Point mutations in a minibinder against a class I peptide chain release factor

The target, a Planctomycetia class I peptide chain release factor (possibly a single domain of it): MHPTELTDEKLLSECDVTRQRRSGPGGQHRNKVETAIRIEHRPTGVTGQASERRSQEENRKVALFRLRVELALKVRSSPEVTFEAPPSARWMNRVKGGKLAINPKHDDFPALLAEGLDRLHLAGWDHKAAAEQLQLSASQLIKFLKLEPVAFAMLNDYRDEHGLKPLS

The starting minibinder, 81 residues long: MIKLGKYKIYFGTKEEKRAKKLYRELLELVRENPDAFDKDGDGKISLSDFDVSGPKDAEIVEYLIRFFRRNPAAAREALRR

Co-folded model of the target and the binder:
């Protein structure tokens, strides 16, 4: 199971949450509220942070979402999942006719991103093979990765390393 | 990517070769001092023990050291492979 798939409660139980005093253009007279939040996932050392919201609760939610995206990007699960395993219910519920519809701000997005990147890794970064296993067209997998530019860059970095032309 | 515990960690495609080199250097230091990351270890392994050539290398080394301090069994497991 990828850590992006854990509930908020279970994921946070594996994290260190730090509250920090925010410094910046919001003024120095916010002495009643420490609002900046940093979350570190202990098993991986991956972090997420937020400081732009007015409340700790809002920044915690944003930091946790950012942590899940960072986990999706930086962590490949060492799963016993074979290349033949079907996509998750989370993935299949959003695929219609070879197309995947997801807003990158949706709470499910980090887990979907992790699944897509894990499948790419299993496919040796052959995006056409990964798309087939994810029940997407190749162009739809590319469109999905572009919702997170770092993920799309990972595919093109791999292609460059192997003498292939970058995808656009 | 470098396998750390049950996960593979991505450091960046351009950094990949350097990350693997720094990881091998870390494992050699652990082999010389197997207790370096135990709770009662003295922290003998630090950034100064590595041949770093810039801030990206330092970030990688500090990450690896912090990971093994938090997960000392993973260091011994890595040596058995």
């Amino acid at each position: 199971m990828h850590p992006t798939e854990l509930t908020d409660e279970k994921l946070l139980s594996e994290c260190d949450v730090t509250r920090q005093r925010r410094s910046g253009p919001g003024g120095q007279h916010r002495n009643k509220v420490e609002t900046a939040i940093r979350i570190e996932h202990r098993p991986t050392g991956v972090t997420g942070q937020a400081s732009e919201r007015r409340s700790q609760e809002e920044n915690r939610k944003v930091a946790l979402f950012r942590l899940r995206v960072e986990l999706a990007l930086k962590v490949r699960s060492s799963p016993e999942v074979t290349f033949e395993a079907p996509p998750s219910a989370r993935w299949m519920n959003r695929v219609k006719g070879g197309k995947l519809a997801i807003n990158p701000k949706h709470d499910d997005f980090p887990a979907l991103l992790a699944e897509g990147l894990d499948r790419l890794h299993l496919a040796g970064w052959d995006h056409k093979a990964a798309a087939e296993q994810l029940q997407l067209s190749a162009s739809q997998l590319i469109k999905f990765l572009k919702l997170e530019p770092v993920a799309f860059a990972m595919l093109n970095d791999y292609r460059d390393e192997h003498g292939l032309k970058p995808l656009s | 990517m470098i396998k750390l515990g049950k996960y593979k960690i991505y450091f960046g495609t351009k950094e990949e070769k350097r990350a693997k080199k720094l990881y091998r250097e870390l494992l050699e230091l652990v082999r010389e001092n197997p207790d370096a990351f135990d709770k009662d270890g003295d922290g003998k392994i630090s950034l100064s023990d590595f041949d770093v050539s810039g801030p990206k290398d330092a970030e990688i080394v500090e990450y690896l050291i912090r990971f093994f301090r938090r997960n000392p069994a993973a260091a011994r497991e890595a040596l058995r492979r």

The target site took in a strand and loop region from Arg38 to Thr47, the stretch from Lys74 to Arg76, and a helical face from Met154 to Glu161. The binder's second strand made backbone hydrogen bonds from Lys8 to target Arg76 and from Tyr10 to target Lys74. Its first helix touched the helical face, and its second lay by target Glu40 to Gly45.

Nothing was tested at the bench, and all structures and effects on binding are model predictions. Each mutant was made from the best design so far, called the template, and compared with it.

Compared with the starting template, p.Tyr7Leu in the binder produced far looser predicted binding. Tyr7, on the second strand, had rested against target Pro3, Thr44, Val75 and Ser77. Leucine is hydrophobic too, but lacks the flat ring and hydroxyl and may have covered that patch poorly. The mutant could not be placed reliably on the target, so its contacts were unknown.

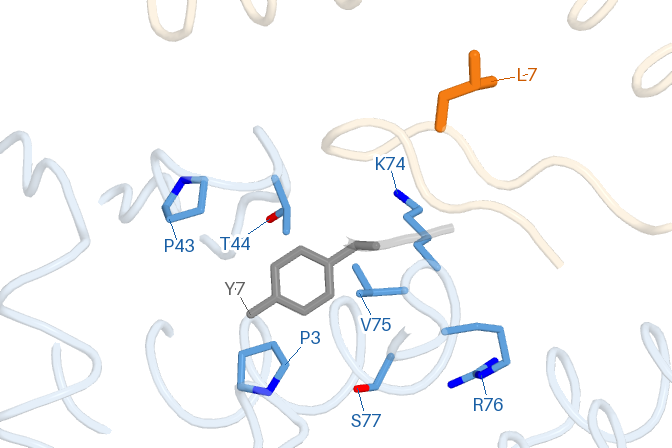
The p.Tyr7Leu mutant laid onto the template's pose, with the old side chain gray, the new one orange, and target residues including Pro3, Thr44 and Val75 blue. The close-ups each come from a single predicted structure, whose polar contacts are dashed; the text goes by what most predictions agree on, which may be fewer bonds.

The p.Arg66Tyr mutant's affinity was estimated to be lower than the template's. Arg66, on the binder's second helix, had formed a salt bridge with target Glu40. A neutral tyrosine cannot supply that charge pairing, a plausible cause of the loss, although no dependable bound structure emerged to confirm it.

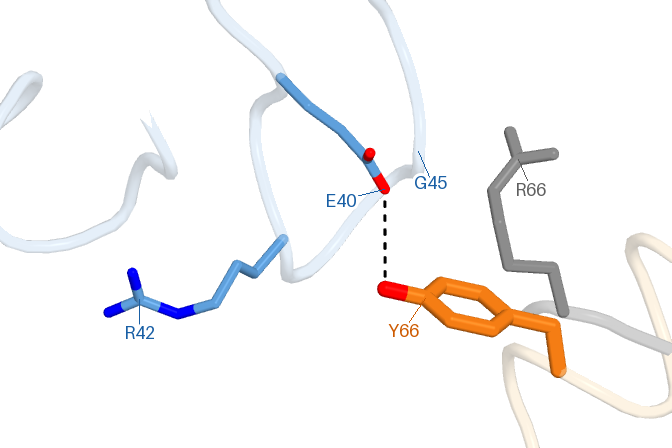
Binder p.Arg66Tyr beside target Glu40, Arg42 and Gly45.

With p.Lys8Arg, predicted binding held about steady, and the template stayed as it was. This strand position kept its positive charge and its backbone hydrogen bond to target Arg76. The arginine also leaned against Arg76, and binder Phe67 picked up target Pro43, but the added contacts brought no clear benefit.

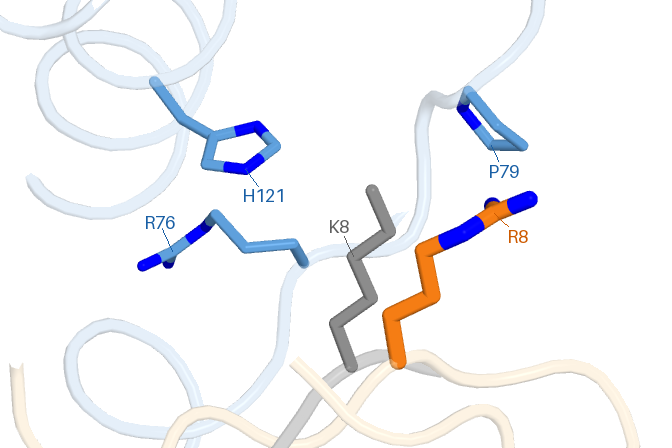
Binder p.Lys8Arg with target Arg76, Pro79 and His121.

Putting p.Tyr7His into the binder gave much looser modelled binding than the template had. Histidine keeps an aromatic ring, but a smaller and more polar one, which presumably made a poor partner for target Pro3 and Val75. The position of this mutant on the target remained uncertain.

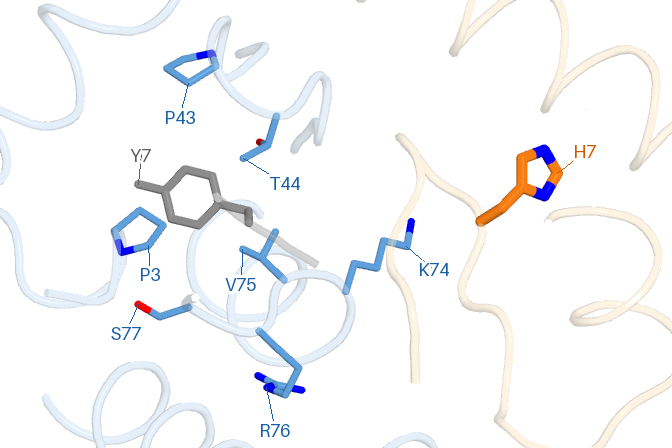
The p.Tyr7His mutant overlaid on the template's pose, near target Pro3, Thr44 and Val75.

The affinity of p.Ile9Phe was estimated to be far below the template's. Binder Ile9 had only grazed target Lys74 and Val75, and the mutant had no trustworthy placement, so the contacts did not explain the drop. Since Ile9 sat between the strand residues that bonded to the target backbone, a bulkier ring may have disturbed that pairing or the binder's own fold.

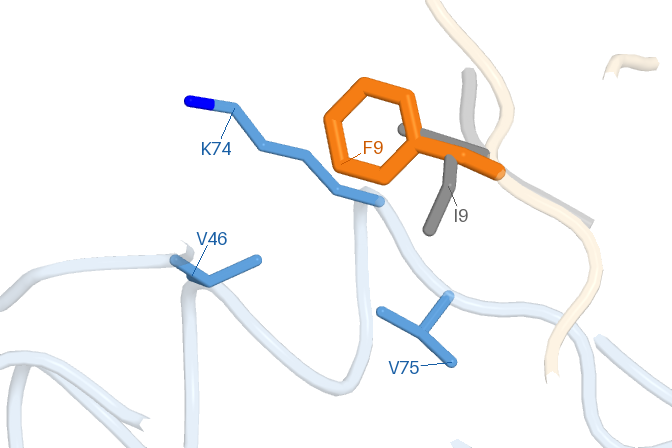
Binder p.Ile9Phe with target Val46, Lys74 and Val75.

With p.Tyr7Phe, computed binding deteriorated sharply against the template. Only the hydroxyl was removed from the side chain that had met target Pro3, Thr44, Val75 and Ser77, yet no convincing complex was obtained. That suggested the hydroxyl mattered, even though no hydrogen bond from it to the target had been identified.

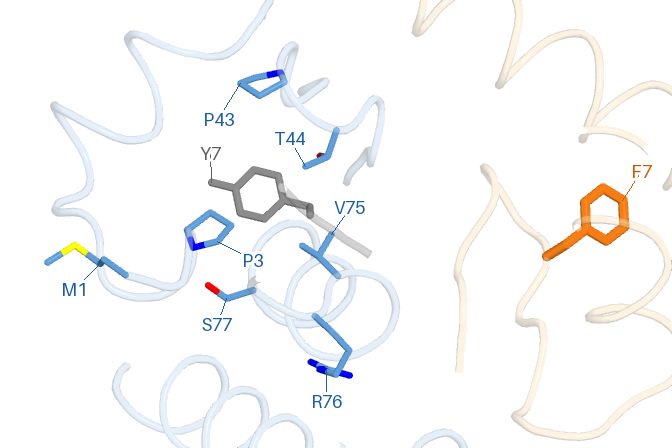
The p.Tyr7Phe mutant superimposed on the template's pose, with target Pro3, Thr44, Val75 and Ser77.

Relative to the template, p.Tyr7Asp produced far weaker predicted binding. The broad ring against target Pro3 and Val75 became a short carboxylate, which would be costly to strip of water on such nonpolar groups. This was a chemical inference only, as the binding mode was unresolved.

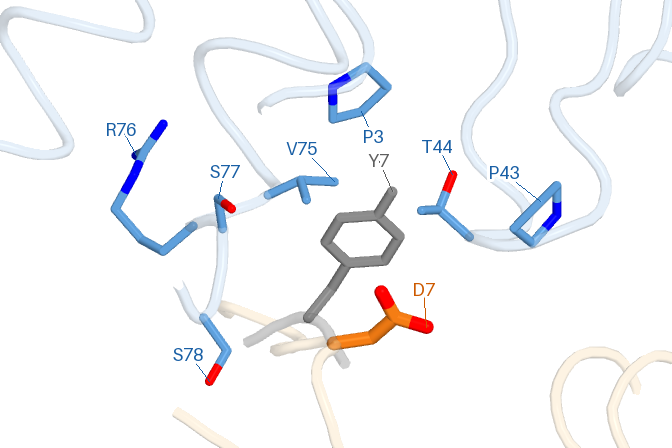
The p.Tyr7Asp mutant laid onto the template's pose, beside target Pro3, Thr44 and Val75.

The p.Tyr7Trp mutant's affinity was estimated to be much lower than the template's. Tryptophan offered more aromatic surface to the patch around target Thr44 and Val75, but yielded no reliable arrangement of the two chains. Its wider ring system may simply have been a poor fit where tyrosine had sat.

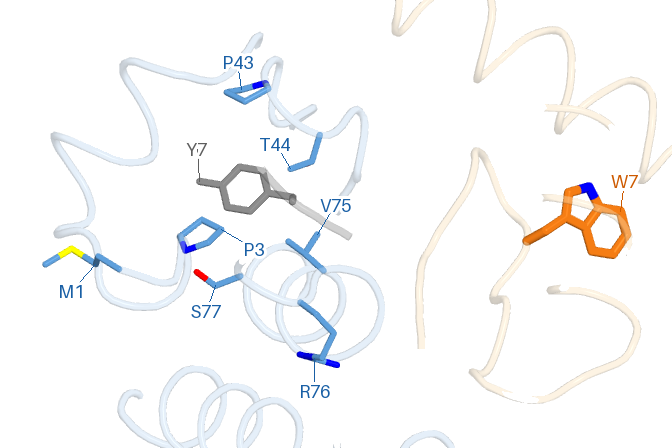
The p.Tyr7Trp mutant in the template's pose, with target Pro3, Pro43, Thr44 and Val75.

With p.Tyr7Ile, predicted binding fell far below the template's. Isoleucine generally suits a strand, but it branches close to the backbone and probably could not span target Pro3, Thr44 and Val75 as the ring had. Its own contacts could not be established, and the starting design remained the template.

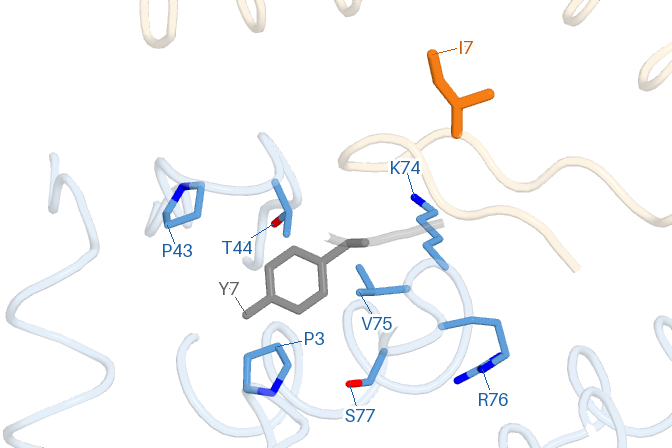
The p.Tyr7Ile mutant overlaid on the template's pose, near target Pro3, Thr44 and Val75.

Compared with the template, p.Lys8Asn produced tighter predicted binding and was carried forward. Asn8 made the same backbone hydrogen bond to target Arg76, and the gains appeared elsewhere: binder Tyr7 reached target Pro43, and binder Lys14 formed a salt bridge with target Asp160. The short, neutral amide may have let the binder settle differently. Relief of repulsion from Arg76 could have contributed, but charge alone need not have been the cause.

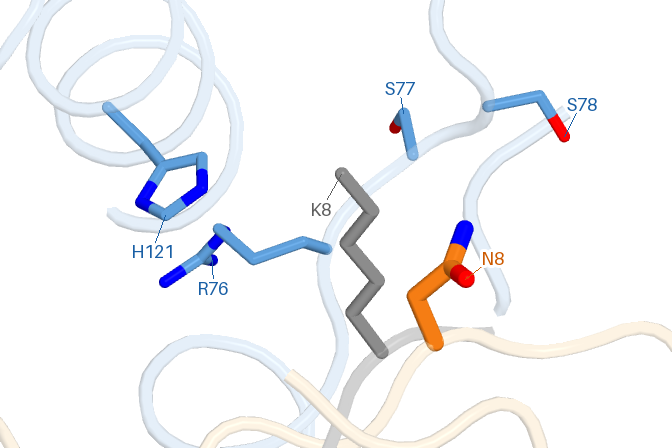
Binder p.Lys8Asn with target Arg76, Ser77, Ser78 and His121.

The affinity of p.Met1Phe was estimated to be far lower than that of the new Asn8 template. In the binder's N-terminal loop, both side chains lay against target Arg76 and His121. Binder Tyr10 gained contact with target Tyr158, but the recently acquired Tyr7 contact and Lys14 salt bridge disappeared. A rigid ring in place of flexible methionine may have shifted the binder's seating.

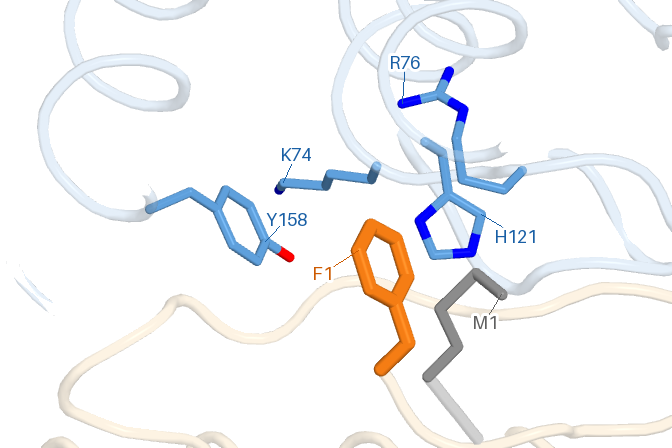
Binder p.Met1Phe among target Lys74, Arg76, His121 and Tyr158.

With p.Tyr7Val, modelled binding deteriorated relative to the template. Tyrosine had covered target Pro3, Pro43, Thr44 and Val75, whereas valine reached only Thr44. Binder Thr13 also lost target Glu161, and binder Asn71 lost its hydrogen bond to the backbone of target Arg42. Shortening this side chain apparently loosened other parts of the interface too.

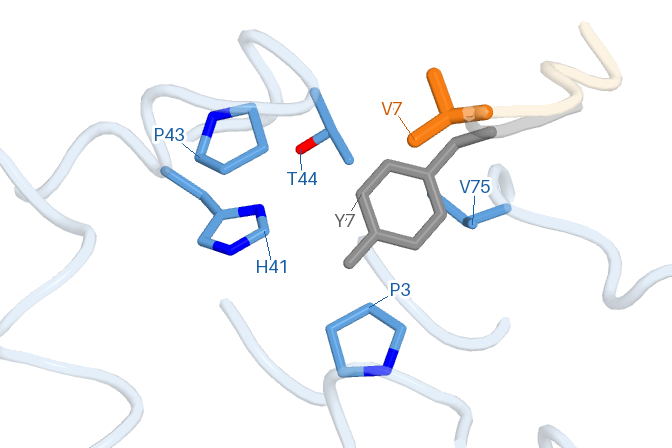
Binder p.Tyr7Val with target Pro3, Pro43, Thr44 and Val75.

Tried on the Asn8 template, p.Tyr7Phe produced looser predicted binding, though the penalty was smaller than in the starting design. This time the ring stayed on target Pro3, Pro43, Thr44 and Val75, just as tyrosine had. The contacts therefore left the loss unexplained, but both backgrounds pointed to some role for the hydroxyl.

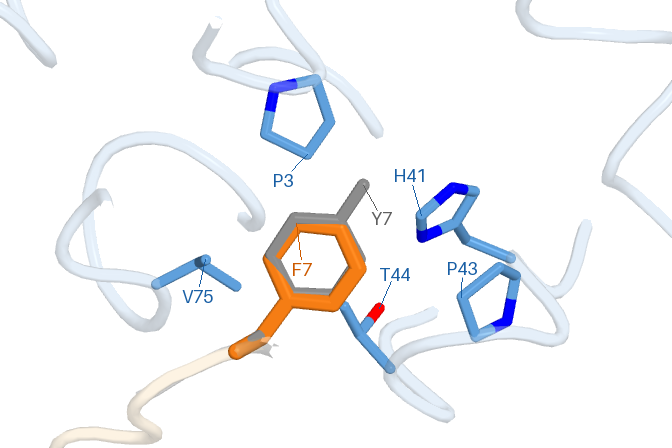
Binder p.Tyr7Phe with target Pro3, His41, Pro43, Thr44 and Val75.

The p.Asn8Glu mutant's affinity was estimated to be lower than the template's. Glutamate retained the backbone bond to target Arg76 and added a hydrogen bond to target His121, while binder Tyr10 gained target Tyr158. Those contacts, like an acid placed near an arginine, looked favorable and did not account for the result. The cost of partly burying a charge may have outweighed them.

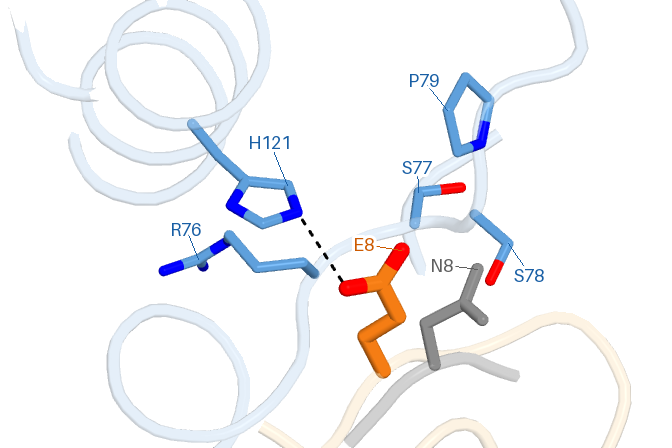
Binder p.Asn8Glu near target Arg76, Ser77 and His121.

With p.Thr13Ile, predicted binding improved over the template, and the mutation was kept alongside Asn8. In the template, Thr13 on the binder's first helix had touched target Tyr158 and Glu161. Isoleucine held both and added Asp157. A larger hydrophobic side chain probably fitted better against the tyrosine ring and the methylene groups of the two acids, since even an acidic helix face offers nonpolar surface.

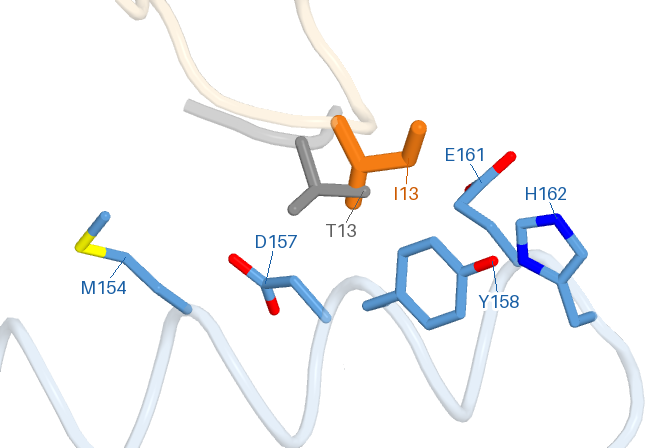
Binder p.Thr13Ile facing target Asp157, Tyr158 and Glu161.

Against the p.Lys8Asn/p.Thr13Ile template, p.Asn8Thr gave looser computed binding. The backbone hydrogen bond to target Arg76 persisted, and no change in contacts explained the difference. Threonine is also small, polar and neutral, so the preference for asparagine seemed to involve its particular shape or backbone preferences, beyond the absence of a charge.

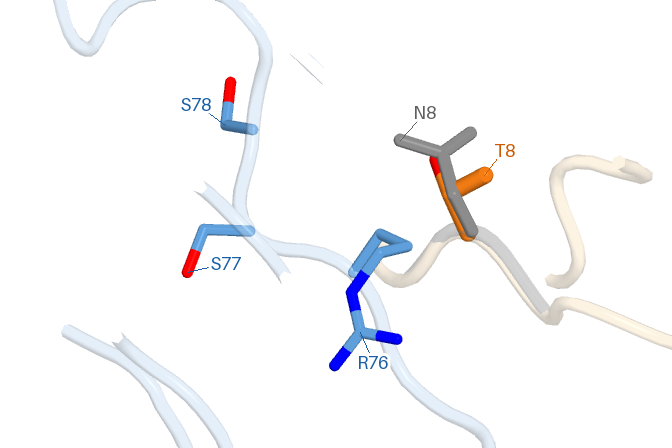
Binder p.Asn8Thr beside target Arg76, Ser77 and Ser78.

The affinity of p.Arg70Tyr was estimated to be higher than the template's, and the mutation was retained. Arg70, on the binder's second helix, had formed salt bridges with target Asp16 and Glu40 but also sat near the positive charge of target Arg38. Tyrosine hydrogen bonded to both acids and lay against them and target Arg42. Binder Tyr63 gained packing against target Val46, as did binder Arg66 against target Glu40 and Thr47. The phenol likely satisfied the acids while avoiding the repulsion.

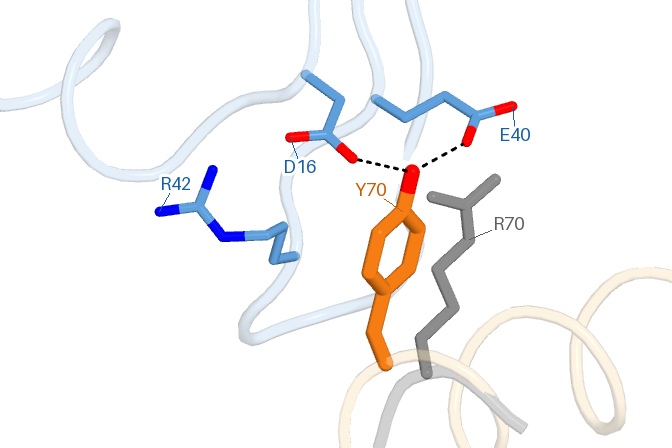
Binder p.Arg70Tyr with target Asp16, Glu40 and Arg42.

The best design overall was p.Lys8Asn/p.Thr13Ile/p.Arg70Tyr, which had a confidently modelled interface and was predicted to bind far better than the start.

Its sequence: MIKLGKYNIYFGIKEEKRAKKLYRELLELVRENPDAFDKDGDGKISLSDFDVSGPKDAEIVEYLIRFFRYNPAAAREALRR

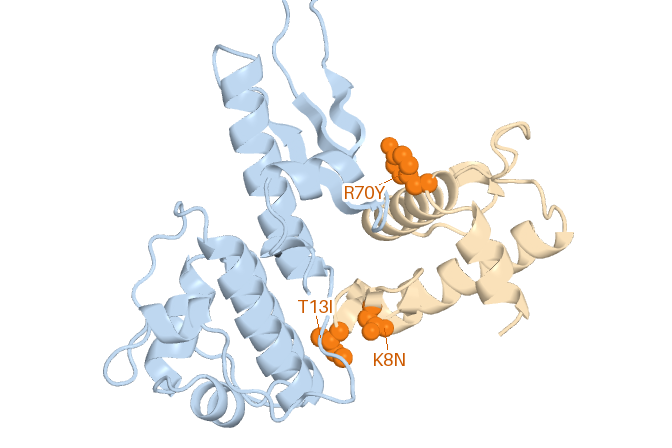
The whole final complex, with the target pale blue, the binder pale orange and the side chains that differ from the start as orange spheres.

For this target, the predictions favored a binder strand paired through positions 8 and 10 with the backbone of target Arg76 and Lys74, and a tyrosine at position 7 covering target Pro3, Pro43, Thr44 and Val75. Every replacement tried for that tyrosine fared worse, whether aliphatic, acidic or aromatic. At binder position 8, asparagine was preferred to the charged residues tried and to threonine.

Beyond the strand, they favored hydrophobic isoleucine at binder position 13 against target Tyr158, and a neutral, hydrogen-bonding tyrosine at position 70 among the target's mixed charges. Binder Lys14 paired with target Asp160, while binder Tyr63, Phe67 and Asn71 held the target stretch from Arg42 to Val46, though none of these was tested by mutation.

The other changes to avoid were phenylalanine in place of binder Met1 or Ile9, and tyrosine in place of Arg66. That arginine ended up packing against target Glu40 and bonding to the backbone of target Gly45, with its original salt bridge gone and target Arg38 close by, so its predicted value may have rested on reach and hydrogen bonding as much as on charge.